Substitutions in a nanobody against a Bacillus cereus group thioredoxin domain-containing protein

The target sequence is: MKVMKFYQTPCTPCNMLVDTMSRLGVTADEEYNVKEEKGMEMAGEFGVVKTPVLILLDDTGAEVQRYQGVGQSKVTEIFTKRGLL

The starting nanobody, numbered sequentially like the target, is: QVQLVESGGGLVQPGGSLRLSCVDSRSIDGERLDNWYRQAPGKERELVAALFSDDTAGYADSVKGRFTISRDNAKNTVYLQMRDLKPEDTAVYYCNLILAGRRREGPWGQGTQVTVSS

Modelled complex:
Amino acid sequence: MKVMKFYQTPCTPCNMLVDTMSRLGVTADEEYNVKEEKGMEMAGEFGVVKTPVLILLDDTGAEVQRYQGVGQSKVTEIFTKRGLL
Amino acid sequence: QVQLVESGGGLVQPGGSLRLSCVDSRSIDGERLDNWYRQAPGKERELVAALFSDDTAGYADSVKGRFTISRDNAKNTVYLQMRDLKPEDTAVYYCNLILAGRRREGPWGQGTQVTVSS
């Protein structure tokens, strides 16, 4: 499984998500800045319309779960399924 | 049926400007990602600009500084302002809408032709 993080800079909620993930001791497997060309393309591919978003993929690349937000409960749930918590 | 209608294309000299419009006849509630793509003869369709629901804009490297994407929600219209046009900008331009959580592009319209003649 992989976790993708979509973000931008500057972005207050993106910074809050970074803080939450740091407290939990987890990192995303892939990170995409939506202001950059690759990040813009990936956002279109996965239907990411604002930031931040976490997307959990299975081993085939299929989406298992997504979370648009910064709340510790959902972040914990996603990274637990990923096997990092 | 076509849900997005592109307009504003035409023939323009190098260095000229055009503003493309994309009218969305659907009243879609919710967060959206609005895009402009283009396709030149013999090439694959490429993403040109994206406007996120928070009005953050992204651009392909080839158009940065020359193109501006914007939205007028009162008119259900997305714009692409093109400046300093070059022959390589010649293409059919398409707008596209992606809804939150959808993994695919929305429906394609007929597009609008932009021709930059030298």

All structures and effects on binding described here come from a prediction model, and none has been measured in the laboratory.

The first candidate combines R32Y, Y59A and A100P, and predicted affinity rises. Position 32 in CDR1 still only grazes target V49, position 59 in CDR2 stays peripheral, and proline packs against V49 as alanine did. Elsewhere, binder F52 gains target V48 and binder K64 forms a salt bridge with target E36, although binder D61 also approaches that like charge. Proline may stiffen CDR3, but the three effects cannot be separated. This becomes the baseline.

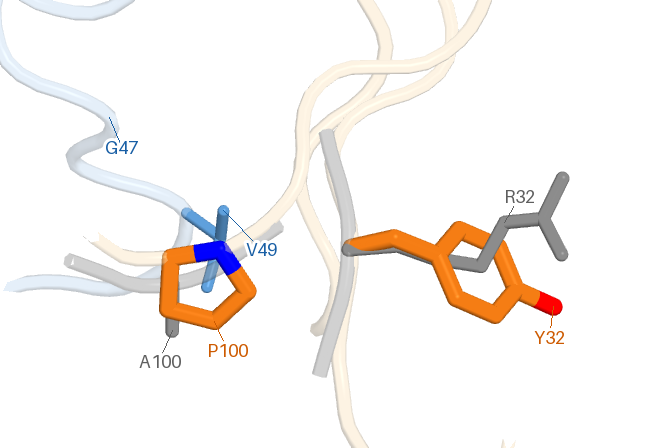
A100P and R32Y near target G47 and V49, with old side chains in gray, new ones in orange and target residues in blue. The close-ups each come from a single predicted structure, whose polar contacts are dashed; the discussion ignores those that don't recur across predictions.

Y32Q, F52R, G101A and R103D together are predicted to impair binding severely. No reliable complex emerges, so only the old contacts can guide us. Binder F52 in CDR2 rests against target V34, A43, V48 and V49, a nonpolar patch that would plausibly reject arginine's charge. The baseline stays.

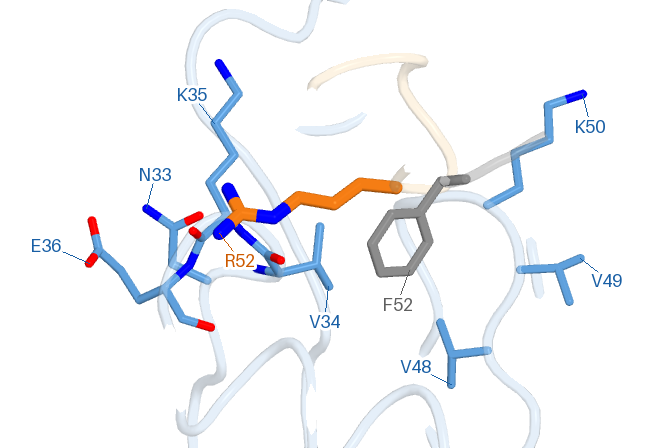
F52R overlaid on the earlier pose, with target V34, V48 and V49.

With E31Y, D54Q and R103Y, predicted affinity falls sharply. Tyrosine 31 packs against target V49 and K50 and hydrogen-bonds to the lysine, but gives up glutamate's salt bridge. Glutamine 54 loses the hydrogen bond to target Q8, and tyrosine 103 loses the backbone bond to target E45. Binder S53 also drops its main-chain pairing with V49. The new packing apparently cannot repay these polar losses.

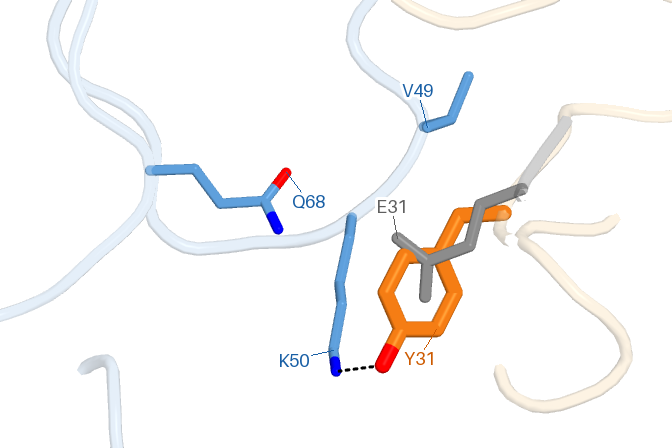
E31Y beside target V49, K50 and Q68.

The combination of L33F, S53N and G101T is predicted to be strongly deleterious, and yields no dependable pose. In the baseline, binder L33 packs on target V49, S53 hydrogen-bonds to that residue's backbone, and G101 pairs with the backbone of target G47. Each replacement is larger, so crowding along this target loop is a reasonable guess.

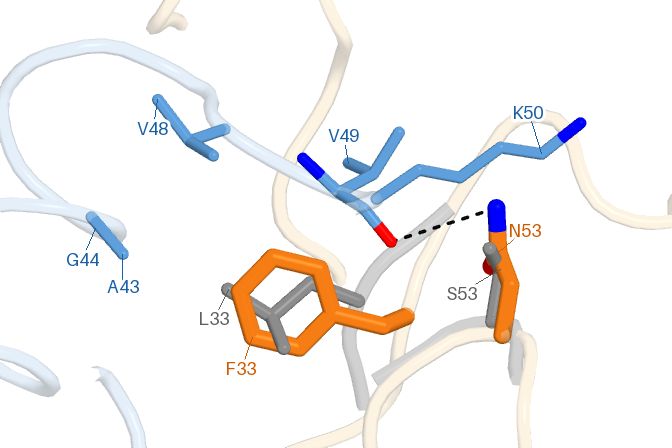
L33F and S53N near target V48, V49 and K50.

Predicted affinity also falls steeply with Y32D, F52V, R102L and R103Y, and the complex is again uncertain. Valine has much less reach than phenylalanine for the nonpolar patch, while leucine cannot reproduce the side-chain hydrogen bonding of binder R102, which contacts the backbone of target G61. Either could contribute, as could the other two substitutions.

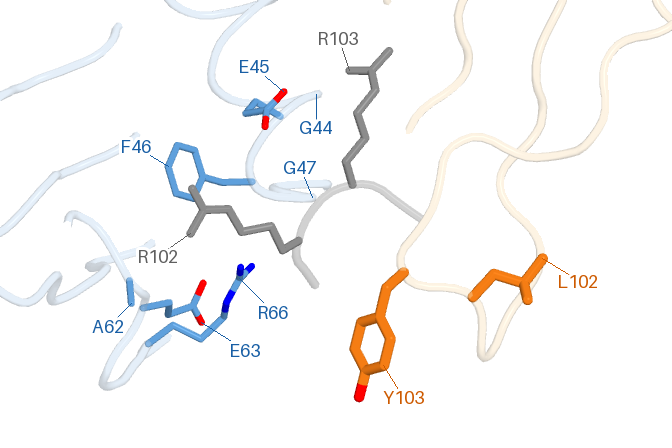
R103Y and R102L overlaid on the earlier pose, with target E45, F46 and G47.

L33F, A50Y, A57S and R103I are together predicted to impair binding greatly. With no trustworthy pose, the cause is open. Binder A50 already packs against target M40 with just a methyl group, so tyrosine there, along with phenylalanine at 33, may overfill the interface.

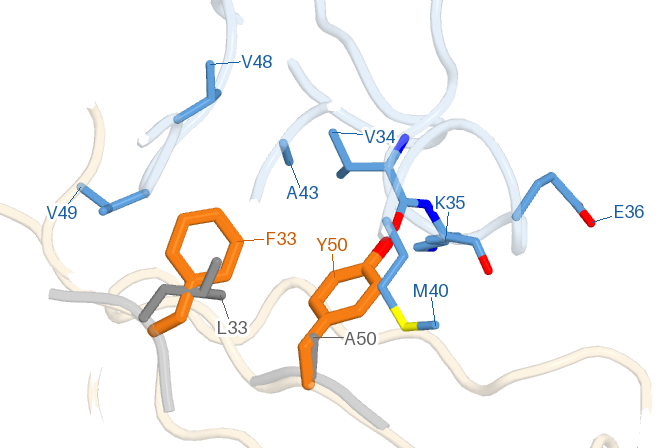
L33F and A50Y overlaid on the earlier pose, with target V34, M40 and V49.

For F52Y, G58L and G101Q, the result is a large fall in predicted affinity and no settled pose. Tyrosine brings a hydroxyl to a nonpolar site. Leucine and glutamine add bulk where binder G58 skims target V34, K35 and M40 and binder G101 meets target G47, possibly keeping the surfaces apart.

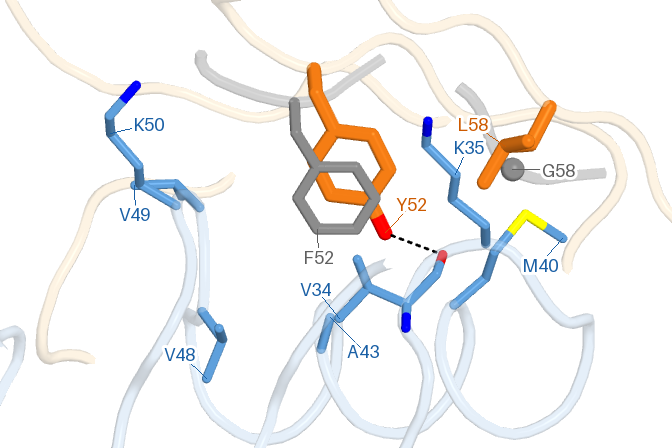
F52Y and G58L near target V34, K35, M40 and V49.

G58A alone is predicted to improve binding. Where glycine only brushed the target, alanine packs against its K35 and M40, suggesting that a methyl group fills a small gap beside CDR2. Binder F52 loses target V48, and both the salt bridge and the like-charge approach to target E36 disappear, so that bridge looks dispensable. G58A joins the baseline.

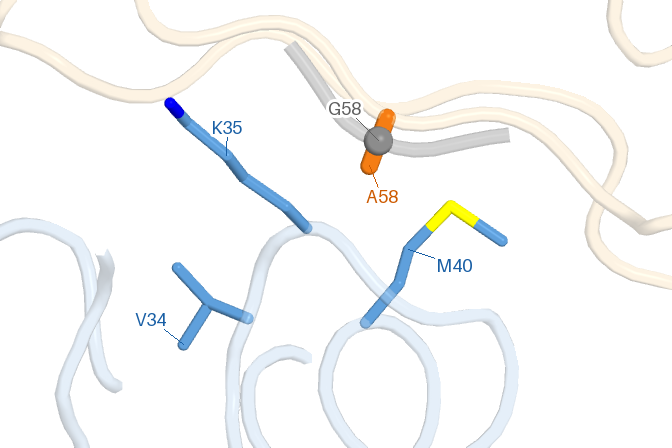
G58A beside target V34, K35 and M40.

P100S is predicted to be neutral. Serine packs against target V49 as proline does, and binder S53 picks up some packing there too. The proline ring therefore seems unnecessary for this contact, though the baseline keeps it.

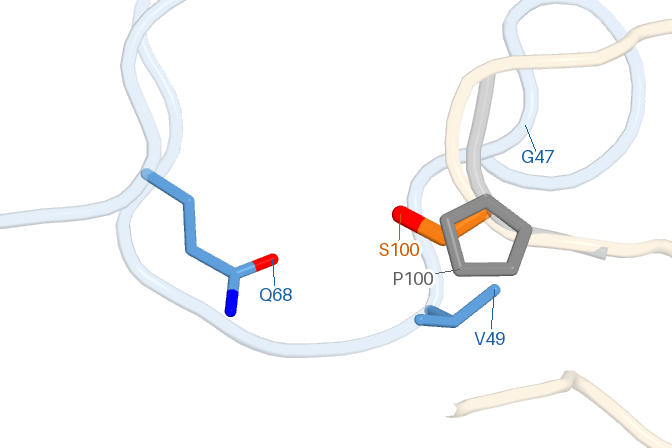
P100S near target G47, V49 and Q68.

A59Y, R102Q, R104G and E105G as a group are predicted to be beneficial. The restored tyrosine 59 remains marginal, glutamine 102 keeps the backbone bond to target G47, and position 105 has no persistent contact either way. Glycine 104, however, forms main-chain hydrogen bonds with target G44 and E45, where arginine made no lasting contact. Binder R103 gains a bond to the E45 backbone, while binder I98 leaves G44. Glycine may let CDR3 settle against the end of this target helix, though no substitution is isolated. All four enter the baseline.

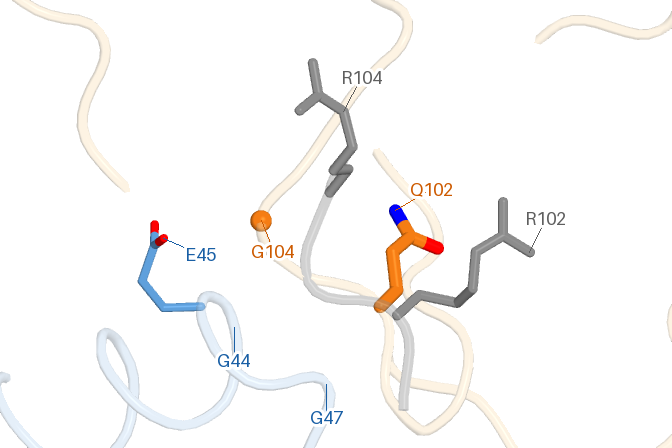
R102Q and R104G beside target G44, E45 and G47.

Introducing T56Q, P100Y and G104K makes predicted affinity fall sharply. Glutamine 56 trades a hydrogen bond to target Q8 for one to target K35, and tyrosine 100 extends its packing from target V49 to R66 and Q68. Lysine 104 loses the backbone bonds to G44 and E45. Like the earlier arginine, it fails to engage, which supports a preference for glycine here.

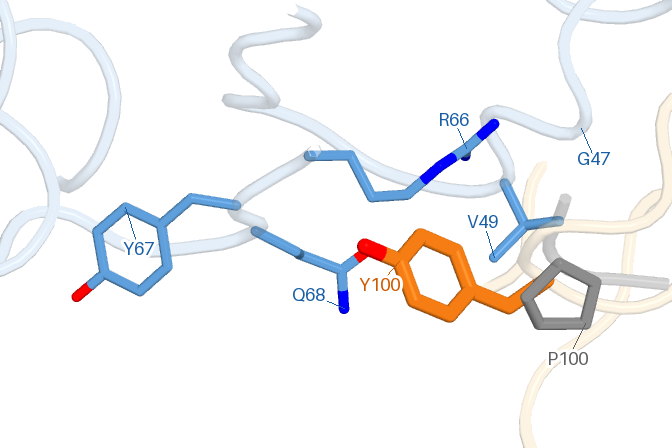
P100Y with target V49, R66 and Q68.

G101A by itself is predicted to be neutral. Alanine preserves the backbone bond to target G47 and adds packing against target R66, without evident benefit. A methyl group fits, which makes it a less likely culprit in the earlier candidate containing F52R. The baseline retains glycine.

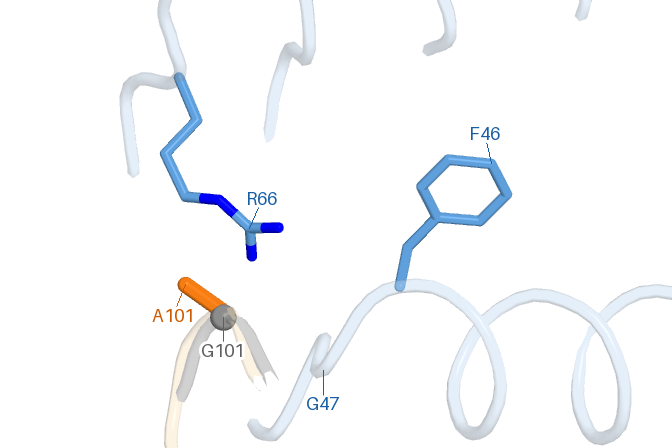
G101A near target F46, G47 and R66.

Together, E31S, L33Y, F52Y and T56Q are predicted to be highly deleterious. Serine 31 still touches target K50 but cannot form the salt bridge. Tyrosine 33 spreads onto target V34 and M40, while tyrosine 52 leaves target A43 and V49 for K35 and M40 and hydrogen-bonds to the V34 backbone. Glutamine 56 abandons target Q8 for P10 and K35. Binder L47 loses target E41, and binder G104 loses G44. The core appears rearranged, with new contacts displacing better ones.

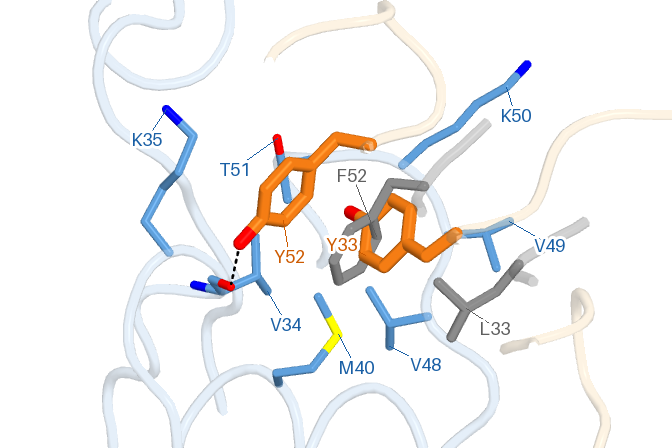
F52Y and L33Y near target V34, K35, M40 and V49.

A candidate carrying D54F, A57Y and G101K is predicted to impair binding heavily. Phenylalanine 54 exchanges the hydrogen bond to target Q8 for packing on target K50, and tyrosine 57 remains peripheral. Lysine 101 loses the G47 backbone bond and lies against target R66, a potentially unfavorable pairing of positive charges. Binder S53 also loses its hydrogen bonds to V49, and binder A50 comes off M40.

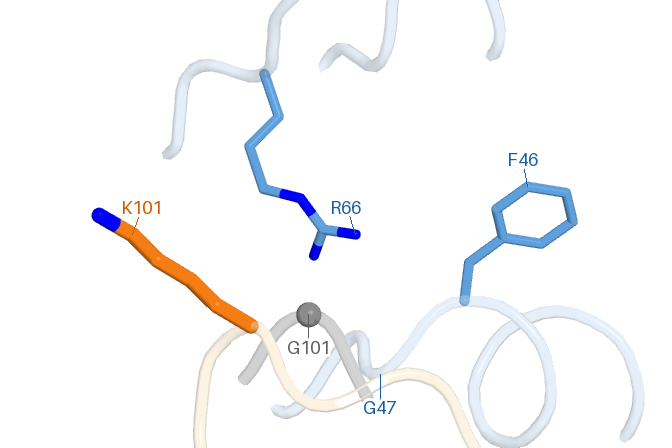
G101K beside target F46, G47 and R66.

With D54G alone, predicted affinity falls, though less drastically. The hydrogen bond to target Q8 goes, as do the main-chain bonds from binder S53 to target V49 and from binder G104 to target G44. The same S53 bond was lost in the candidates with glutamine or phenylalanine at 54, so aspartate may both engage Q8 and hold CDR2 in shape.

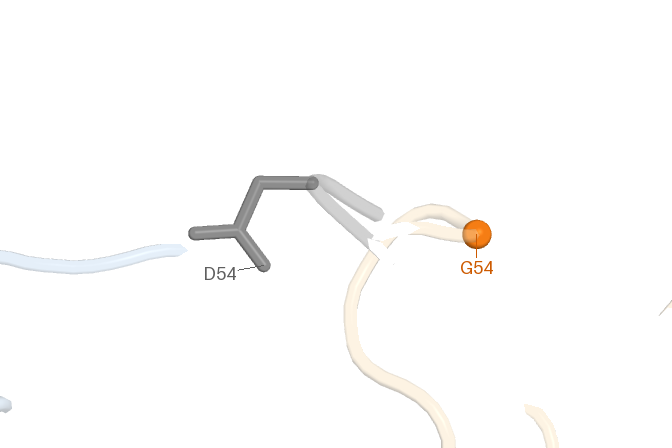
D54G, with the old binder overlaid on the new pose and no target residue near enough to draw.

F52I, D54Y, G101S and R103N bring a steep fall in predicted affinity, with no credible complex to inspect. The set removes the aromatic ring from the nonpolar patch, the aspartate that bonds to target Q8, and the arginine that packs on target F46. Their separate costs are unknown.

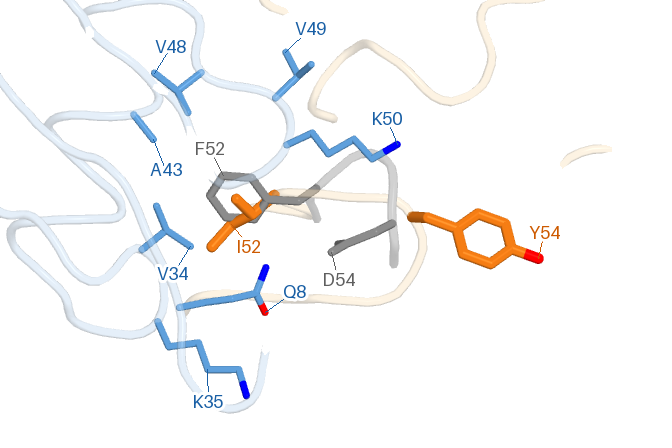
F52I and D54Y overlaid on the earlier pose, with target Q8, V34, A43 and V49.

The set L33I, Y59M and Q102Y is predicted to be strongly deleterious. The substituted positions offer little explanation: isoleucine still packs on target V49, methionine stays marginal, and tyrosine keeps the G47 backbone bond. The losses lie elsewhere, in the hydrogen bonds from binder S53 to V49 and from binder R103 to target E45, perhaps reflecting a small shift in how the loops sit.

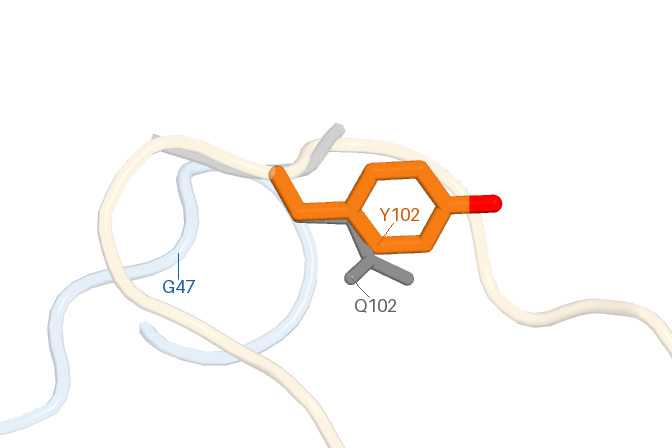
Q102Y beside target G47.

On its own, G101D is predicted to impair binding severely. Aspartate keeps the G47 backbone bond and gains a salt bridge with target R66, which looks attractive. But binder R103 loses its bond to the target E45 backbone, and binder G104 its bond to G44. Since alanine touches R66 without these losses, the larger, charged side chain probably pulls CDR3 out of position.

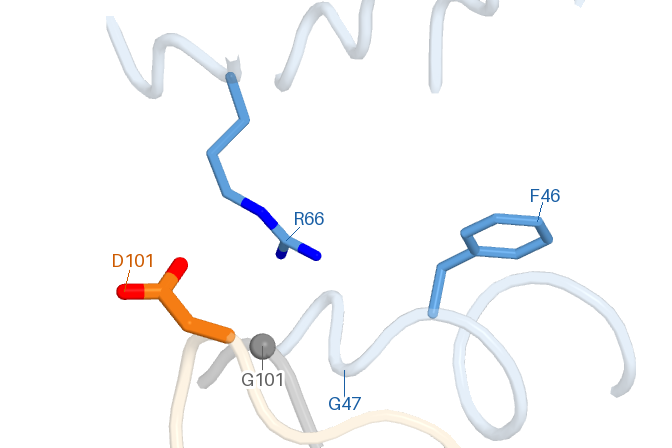
G101D near target F46, G47 and R66.

The best design is thus the baseline carrying R32Y, G58A, A100P, R102Q, R104G and E105G, with position 59 back at tyrosine. Its interface is confidently modelled, and its predicted affinity is far above the starting nanobody's.

Its sequence is: QVQLVESGGGLVQPGGSLRLSCVDSRSIDGEYLDNWYRQAPGKERELVAALFSDDTAAYADSVKGRFTISRDNAKNTVYLQMRDLKPEDTAVYYCNLILPGQRGGGPWGQGTQVTVSS

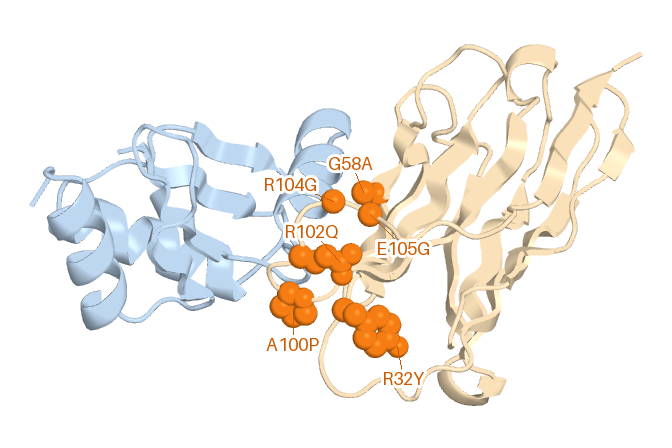
The final complex, with the target in pale blue, the binder in pale orange and side chains that differ from the start as orange spheres.

The predictions favor a binder that covers the target's nonpolar V34, M40, A43 and V49 with closely fitted side chains: phenylalanine at 52, leucine at 33 and 47, and alanine at 50 and 58. Alanine 58 is the only gain isolated by a single substitution, while the evidence for 33, 50 and 52 comes from combinations, and 47 is never varied. Around this core, the favored polar partners are glutamate 31 for target K50, serine 53 for the V49 backbone, and aspartate 54 and threonine 56 for Q8.

In CDR3, the predictions favor main-chain pairing with target G44, E45 and G47, supported by a compact residue at 100, glycine or alanine at 101, arginine at 103 and glycine at 104. They argue against bulk or charge in the nonpolar core, charged residues at 101, and giving up backbone hydrogen bonds for a new side-chain contact, even a salt bridge.